Minibinder variants against a bacterial twitching motility protein

Target sequence: MRKQEIDQILSQMLYAFDNVSDLNITVGKPFQVENSGQLVKVPLKPAISTITPFQSERLALNLINGDRRLTETLIKEGSCDLSYELDSGERFRVNIFSQSGNYSIVLRKLATDIPTIEQLNLPEAFGKMALEKMALFS

Starting binder: GPHFDLSGLDPAARRLLEKVVEQIILLEALKAAGASREAIEYVRDWARRFHRAFVNVVGANNPDYQGLFEYLRREIEQ

Backbone model:
């Protein structure tokens, strides 16, 4: 499984709603997220009704990416923790754990330093430029 | 200016497009304000990151959006 494929799934989950904090991948359930504290189903492309043992295992192993220590910890302790960064720069704390003979994955979004207008203290004329640029996509 | 049909974008793609456009707007504002090269390239890099995620979520080979992908790339790199 290529990083681009992993990131496609995670990006769809992360940006499905306005305030996603956690991504949840559990066999027998649809792909779900916590949005503003509520667990909700994600409308993926292509559509997936329920996560299979194969899908969950493949994703877990690709997130571990051949790390022997993480693999041993998962097998021996029933869970492991790692960090994952999308190519787009968003970062996650990842927990992988065994559940009823399958793998479950929880990804918690970490804070990201995305530039904003306020942080850059831009001149008032910026407001006019922003309106003109947004009009290009009306 | 260009007009793009965005009706086919799902919510995740729309949110990613908004992130790209926001960074392009910041980039243009920084250049107009005479900001340092370091500040300009920092924002340009974020625009590039969100552009890649947008293309990936929509599908790099999607024929409906090739013009939009290229337009955004040009706006980022100028």
């Amino acid at each position: 499984m290529r990083k681009q494929e992993i990131d496609q799934i995670l990006s769809q989950m992360l940006y499905a709603f306005d305030n996603v904090s956690d991504l949840n991948i559990t066999v027998g359930k649809p792909f779900q997220v916590e949005n503003s504290g509520q667990l909700v189903k994600v409308p993926l492309k292509p559509a997936i009704s329920t996560i299979t043992p194969f899908q969950s295992e493949r994703l877990a192993l690709n997130l571990i990416n051949g790390d022997r220590r993480l693999t041993e910890t998962l097998i021996k302790e029933g869970s492991c923790d790692l960090s994952y960064e999308l190519d787009s720069g968003e970062r996650f704390r990842v927990n992988i754990f065994s559940q009823s003979g399958n793998y479950s994955i929880v990804l918690r979004k970490l804070a990201t330093d995305i530039p904003t207008i306020e942080q850059l203290n831009l001149p008032e004329a910026f407001g006019k430029m922003a309106l003109e640029k947004m009009a290009l996509f009306s | 200016g260009p007009h793009f049909d965005l009706s086919g974008l799902d919510p995740a793609a729309r949110r990613l497009l908004e992130k790209v456009v926001e960074q392009i707007i910041l980039l243009e504002a920084l250049k107009a304000a005479g900001a340092s090269r370091e500040a300009i390239e920092y924002v340009r890099d974020w625009a590039r990151r969100f552009h890649r995620a947008f293309v990936n979520v929509v599908g790099a080979n999607n024929p409906d959006y090739q013009g939009l992908f290229e337009y955004l790339r040009r706006e980022i790199e100028q």

The binder has 78 residues and three helices. Helix 1 runs from the target's Y15 to a largely nonpolar stretch between P115 and F137. Helix 2 meets the target's loops around S88 and I114 and its helix at Q4 to Q12, while helix 3 reaches the target's K133 and F137. Every structure and binding outcome here comes from computational prediction, not measurement. Swaps are always in the binder, and each variant is built on and compared with the current lead, initially the starting design.

1. A12V enlarges an alanine lying against the target's Q12 and Y15, and L72I reshapes a leucine that grazes the target's F137. The variant ranks far lower, with no reliable placement on the target. Branched valine may crowd a spot sized for a methyl group, though L72I could also be responsible.

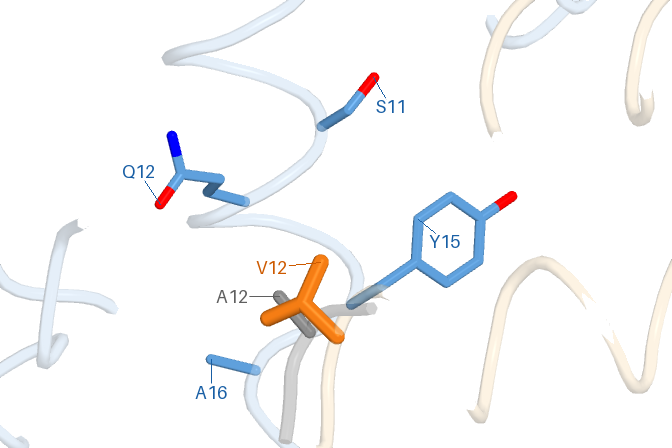
A12V near target S11, Q12, Y15 and A16, with the old side chain gray, the new one orange and target residues blue. These views use one predicted model apiece and draw its polar contacts as dashes; some don't hold up in repeat predictions, and the text doesn't count them.

2. L6D changes a loop leucine at the edge of the target's F137, E28L replaces the salt-bridge partner of target K133, and R49Y alters an arginine resting on target S88. The calculation strongly disfavors this set and finds no dependable binding mode. Leucine cannot pair with lysine's charge, which is one plausible cost among the three swaps.

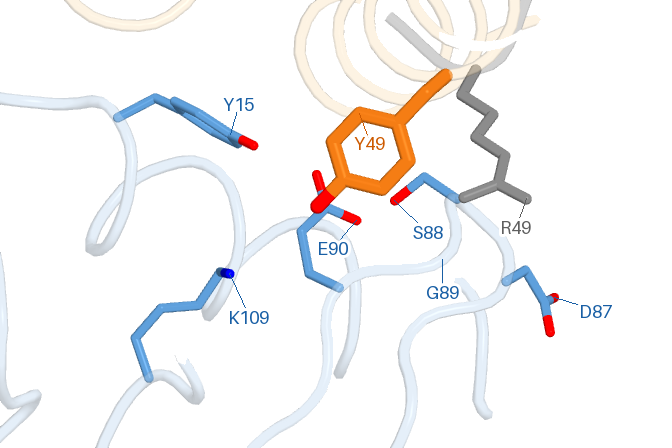
R49Y beside target D87, S88, G89 and E90.

3. A12D and A29E put acids where alanines touch target Q12 and Y15, and target F126, respectively. L26F enlarges a leucine nestled among target P115, T116, I117, L120 and L122. The result ranks far lower, and its position is uncertain. Charges against aromatic rings and extra bulk in the hollow could each interfere.

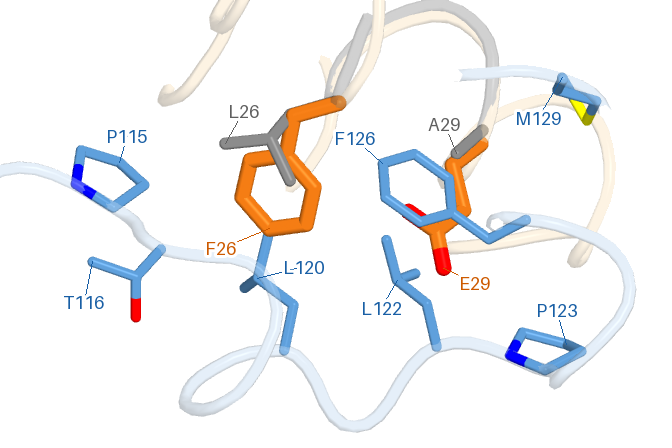
L26F and A29E laid onto the earlier design's pose, near target P115, L120, L122 and F126.

4. This variant combines K19R, against target Y15; L26I, in the hollow by target I117; A33Q, with no steady contact; and E75Q, at a salt bridge to target K133. It ranks higher and becomes the current lead. Binder R19 stays on Y15, I26 keeps its predecessor's neighbors except L122, and Q33 and Q75 make only glancing contacts. Binder A29 now reaches target L122, and binder E22 lies against target I117 and hydrogen-bonds to its backbone. Helix 1 may sit better, but no single swap can be credited.

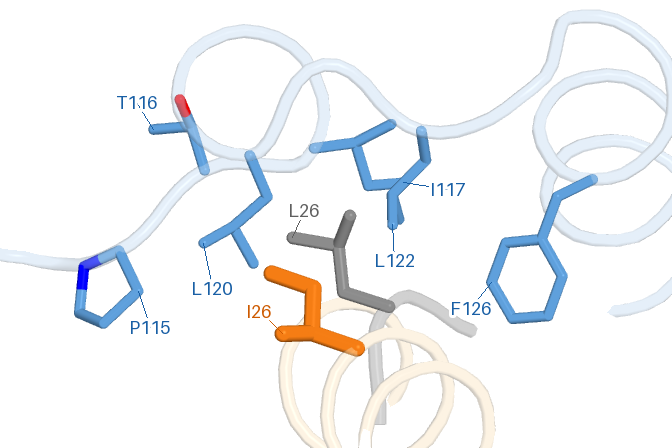
L26I among target P115, T116, I117, L120 and L122.

5. I26L restores leucine to the hollow of target P115, T116, I117 and L120. Y42K replaces a helix 2 tyrosine that touches target P115 and hydrogen-bonds to the backbone of target D113. The pair ranks far lower, without a trustworthy pose. Both flank P115, so changing them together may unsettle that region.

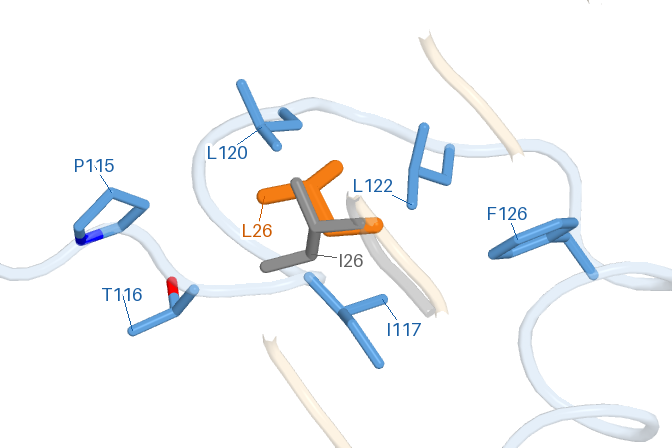
I26L laid onto the earlier design's pose, near target P115, T116, I117 and L120.

6. I25V trims a side chain touching target F126, A130 and K133. It comes with Y42K, again by target D113 and P115, and R73E, which is off the interface. The calculation favors this variant, and all three swaps carry forward. Binder V25 contacts target I117, F126 and A130, while K42 has no steady partner. Binder E22 adds target T116, and binder F50 adds target S88 and E90. The smaller valine may let helix 1 settle. The tyrosine is dispensable here, which casts suspicion on I26L in variant 5, although leucine was tolerated in the starting design.

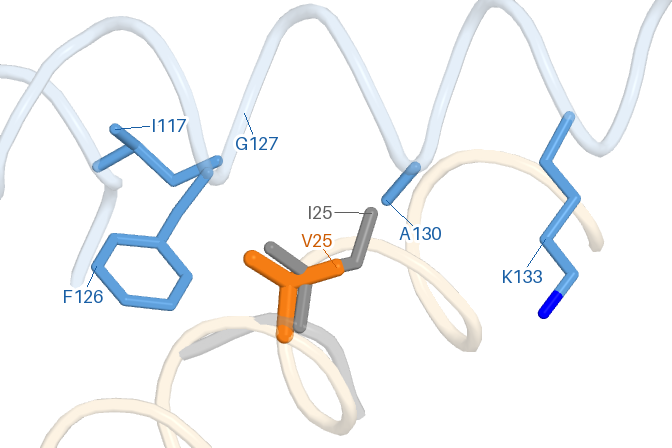
I25V facing target I117, F126, A130 and K133.

7. E18D shortens an acid that skims target M134, and A29M lengthens an alanine lightly touching target L122 and F126. The ranking is essentially unchanged, so the current lead stays. Binder D18 has no steady contact, while M29 rests more fully on L122 and F126. Flexible methionine seems to fit there, without a net benefit for the pair.

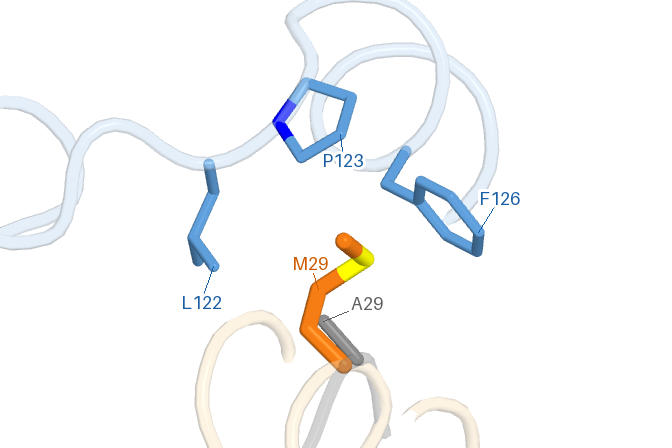
A29M next to target L122, P123 and F126.

8. E18V makes the position bordering target M134 nonpolar, and R74E reverses a charge away from the interface. This variant ranks higher and takes over as the current lead. Binder V18 still only brushes M134. Elsewhere, binder F4 and L68 gain contact with target F137, and binder R19 hydrogen-bonds to target Y15. Valine may suit a methionine neighbor better than an acid does, but the swapped residues' own contacts explain little.

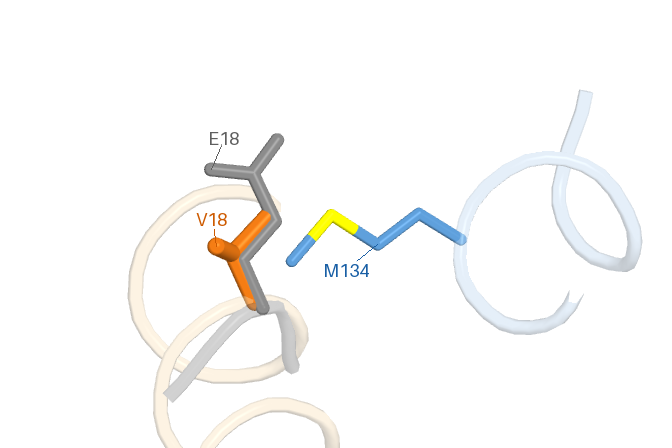
E18V beside target M134.

9. F4I changes the ring on target F137, E22P the hydrogen-bond partner of target I117, and E28K the salt bridge to target K133. N56F replaces an asparagine hydrogen-bonded to target Q4 and Q8. The calculation strongly disfavors the combination and cannot dock it convincingly. Proline may distort helix 1, lysine would repel K133, and phenylalanine lacks asparagine's hydrogen-bonding amide.

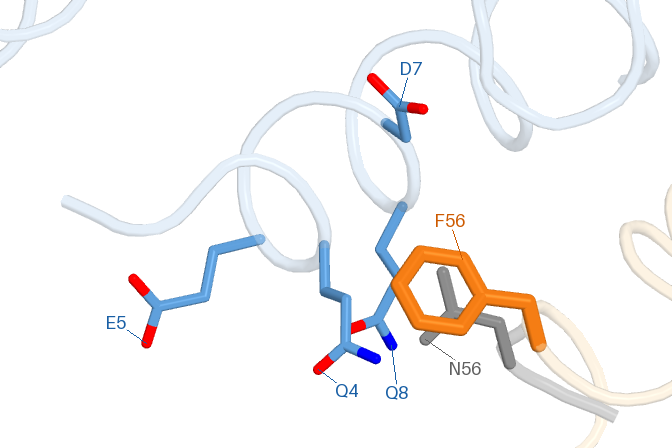
N56F near target Q4, D7 and Q8.

10. E22H replaces the glutamate at target T116 and I117, while I26V shortens the isoleucine in the adjacent hollow. The variant ranks far lower. Binder H22 keeps the hydrogen bond to the I117 backbone but loses T116, and V26 only grazes the hollow's walls. Underfilling is a likely cause, though the histidine may contribute.

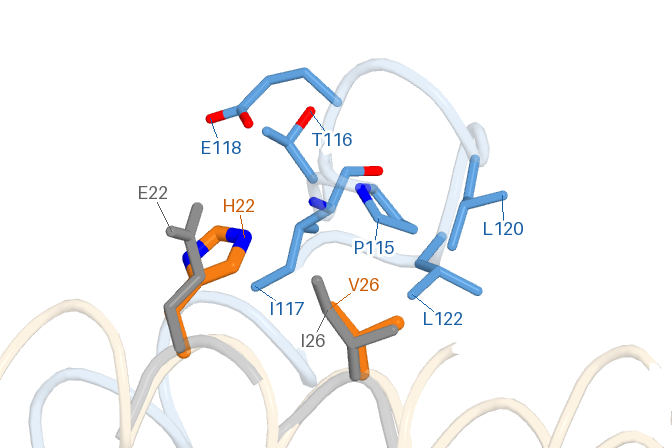
I26V and E22H along target P115, T116, I117, L120 and L122.

11. R15W replaces an arginine that lies on target Y15 and F17, hydrogen-bonds to the backbones of target Y15 and A16, and pairs with target D18. I26S alters the residue filling the hollow by target I117. The ranking falls sharply, and no clear pose emerges. Tryptophan cannot form the salt bridge, and serine is probably too small and polar for the hollow.

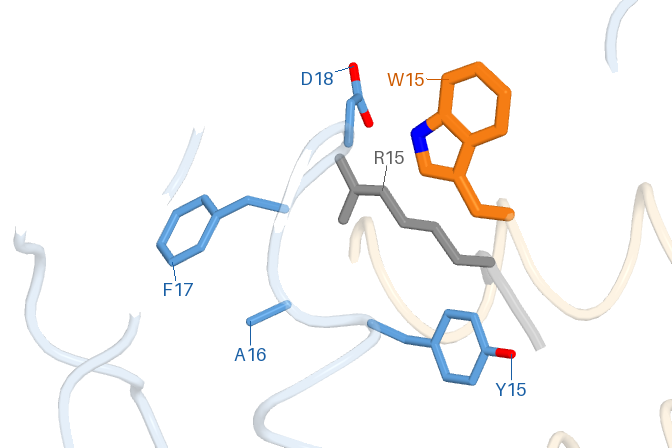
R15W at target Y15, A16, F17 and D18.

12. L6I sits by target F137, R15K in the network around target D18, and R49S at an arginine that pairs with target E85 and touches D87 and S88. Together they rank far lower. Binder K15 keeps the salt bridge but loses the backbone hydrogen bonds, and S49 retains only S88. Binder R52 also loses its salt bridge to target D87. These losses apparently outweigh new backbone hydrogen bonds between the binder's N-terminal loop and target S138.

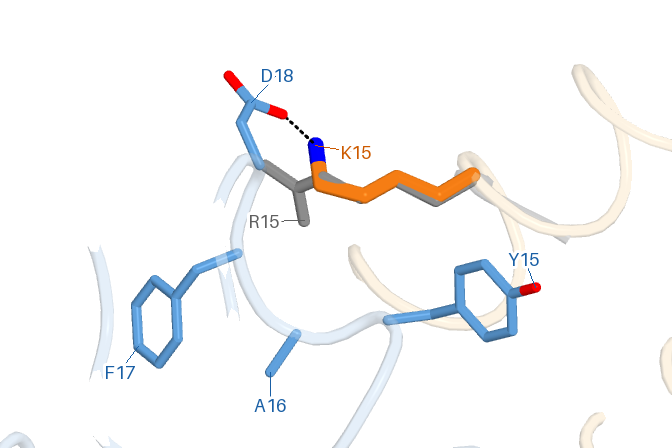
R15K at target Y15, A16, F17 and D18.

13. The swaps are D10E by target K45, R15V by target Y15 and D18, A29Y by target L122 and F126, and W46I over target G89, I114 and P115. The calculation strongly disfavors them, leaving the binding mode unresolved. Losing arginine's polar network or tryptophan's broad face could explain this, as could crowding by tyrosine.

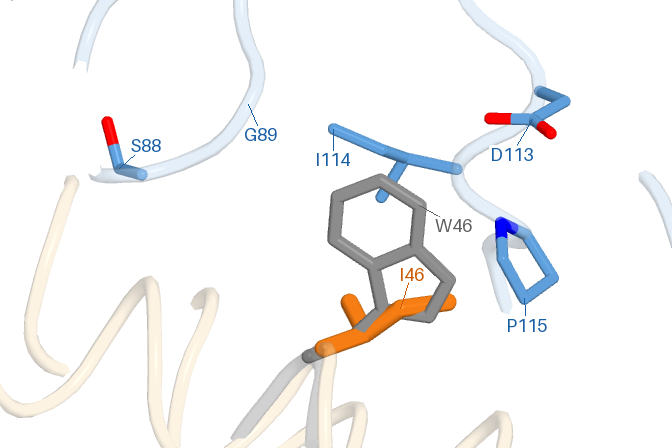
W46I near target G89, I114 and P115.

14. R19K changes the hydrogen-bond partner of target Y15, E22I that of the target's I117 backbone, and W46H the ring covering target G89, I114 and P115. This variant ranks far lower. Both hydrogen bonds disappear, binder H46 reaches only I114, and binder Q23 lets go of the target's P115 backbone. The grip on this loop appears to loosen at several points.

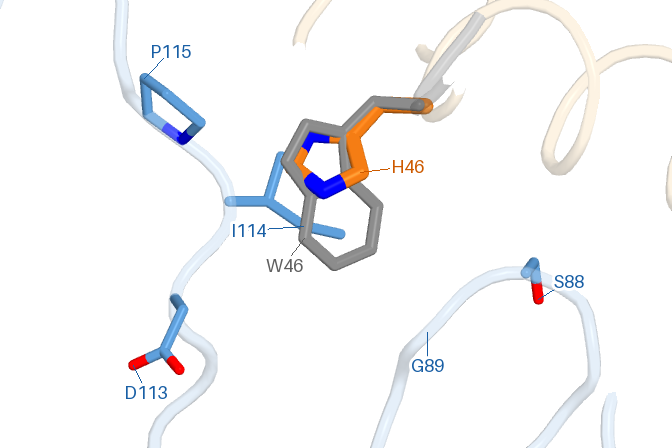
W46H near target G89, I114 and P115.

15. I26V shrinks the residue in the hollow by target I117, F50R replaces a ring against target S88, E90 and I114, and A53P changes an alanine just reaching S88. A much lower ranking follows, with no credible placement. Besides underfilling the hollow, the swaps put a charge against I114 and a proline inside helix 2, any of which might be costly.

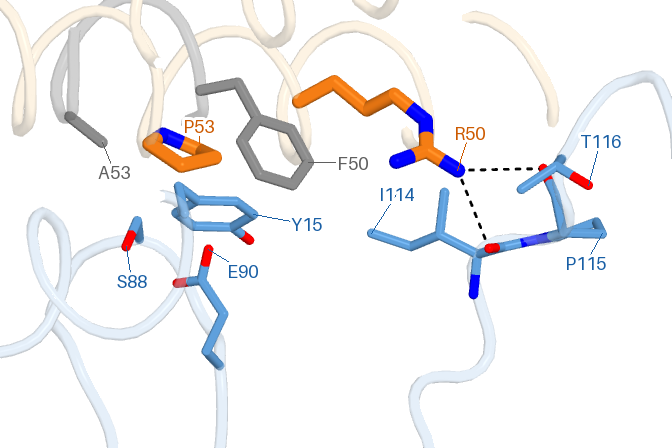
F50R and A53P near target S88, E90 and I114.

16. H3K and D10S change loop residues touching target S138 and K45, respectively, and E22I again replaces the glutamate at target T116 and I117. The set is strongly disfavored. Binder S10 and I22 have no steady contacts, and K3 merely skims target L136. Isoleucine's side chain cannot hydrogen-bond to the I117 backbone, a likely part of the cost.

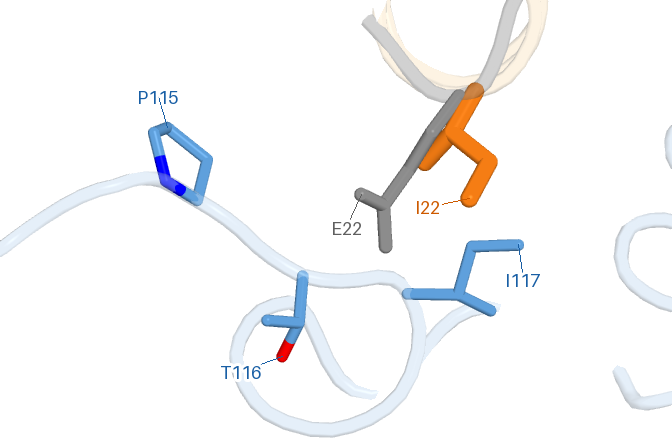
E22I beside target P115, T116 and I117.

17. A12K lies against target Q12 and Y15, V21I against target K133 and F137, E28K at the K133 salt bridge, and F50Y against target S88, E90 and I114. The variant ranks far lower and cannot be placed with confidence. Crowding at position 12 and repulsion from K133 would both fit earlier results, so the two milder swaps are hard to judge.

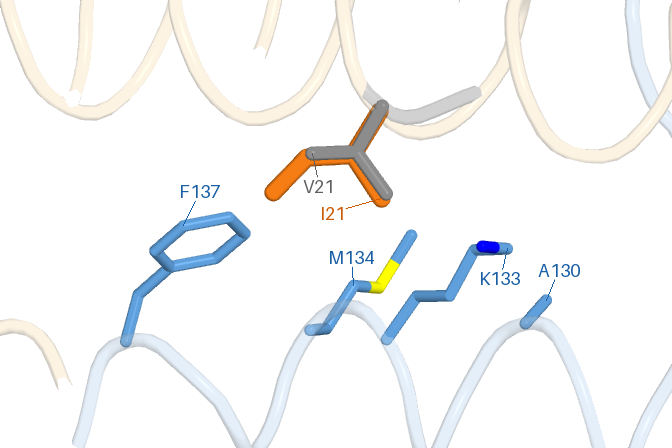
V21I laid onto the earlier design's pose, near target A130, K133, M134 and F137.

18. H3Q by target S138, D10S by target K45 and E22I by target T116 and I117 accompany Q23R, at a hydrogen bond to the target's P115 backbone. The calculation ranks this far lower. Binder R23 preserves that bond, but I22 touches I117 without hydrogen-bonding, and binder I26 leaves target P115, T116 and I117 for L122. Helix 1 seems to slip from its seat.

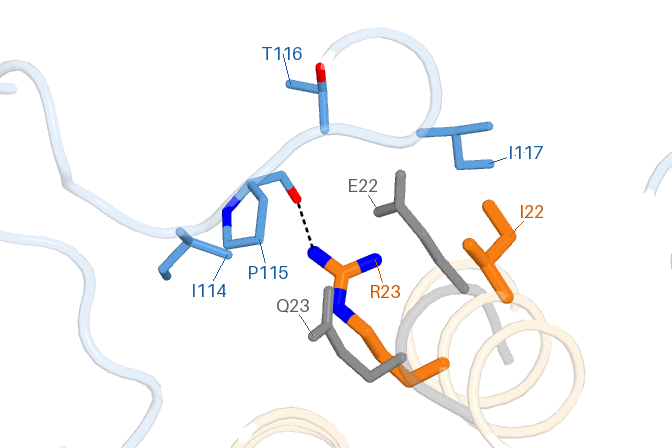
E22I and Q23R along target I114, P115, T116 and I117.

The best design is variant 8, which ranks far higher than the start and has a confidently predicted interface. It carries E18V, K19R, I25V, L26I, A33Q, Y42K, R73E, R74E and E75Q.

Final binder: GPHFDLSGLDPAARRLLVRVVEQIVILEALKAQGASREAIEKVRDWARRFHRAFVNVVGANNPDYQGLFEYLEEQIEQ

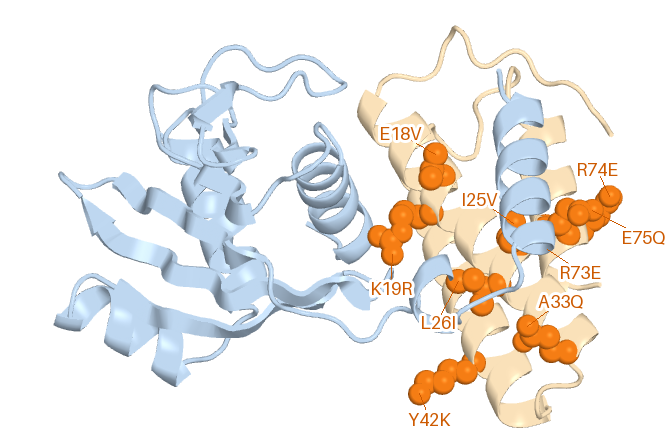
The final complex, target pale blue and binder pale orange, with side chains that differ from the start as orange spheres.

Since swaps were always combined, preferences at single positions are inferences. The predictions favor compact nonpolar side chains along the target's I117 to F137 stretch: valine at binder positions 21 and 25, isoleucine at 26, and alanine or methionine at 29. Beside these, binder E22 and Q23 hydrogen-bond to the target's backbone and E28 pairs with target K133. Binder F4, L6, L17 and L68 gather around target F137.

Around target Y15 and D18, the favored arrangement is a small residue at binder position 12 and arginines at 15 and 19. Helix 2 supplies aromatic W46 and F50 against target I114, R49 and R52 for target E85 and D87, and polar N56 for target Q4 and Q8.

The predictions disfavor variants that enlarge binder position 12, shrink 26 or 46, replace E22 or R15, remove the acid at 28, or put proline in the interface helices.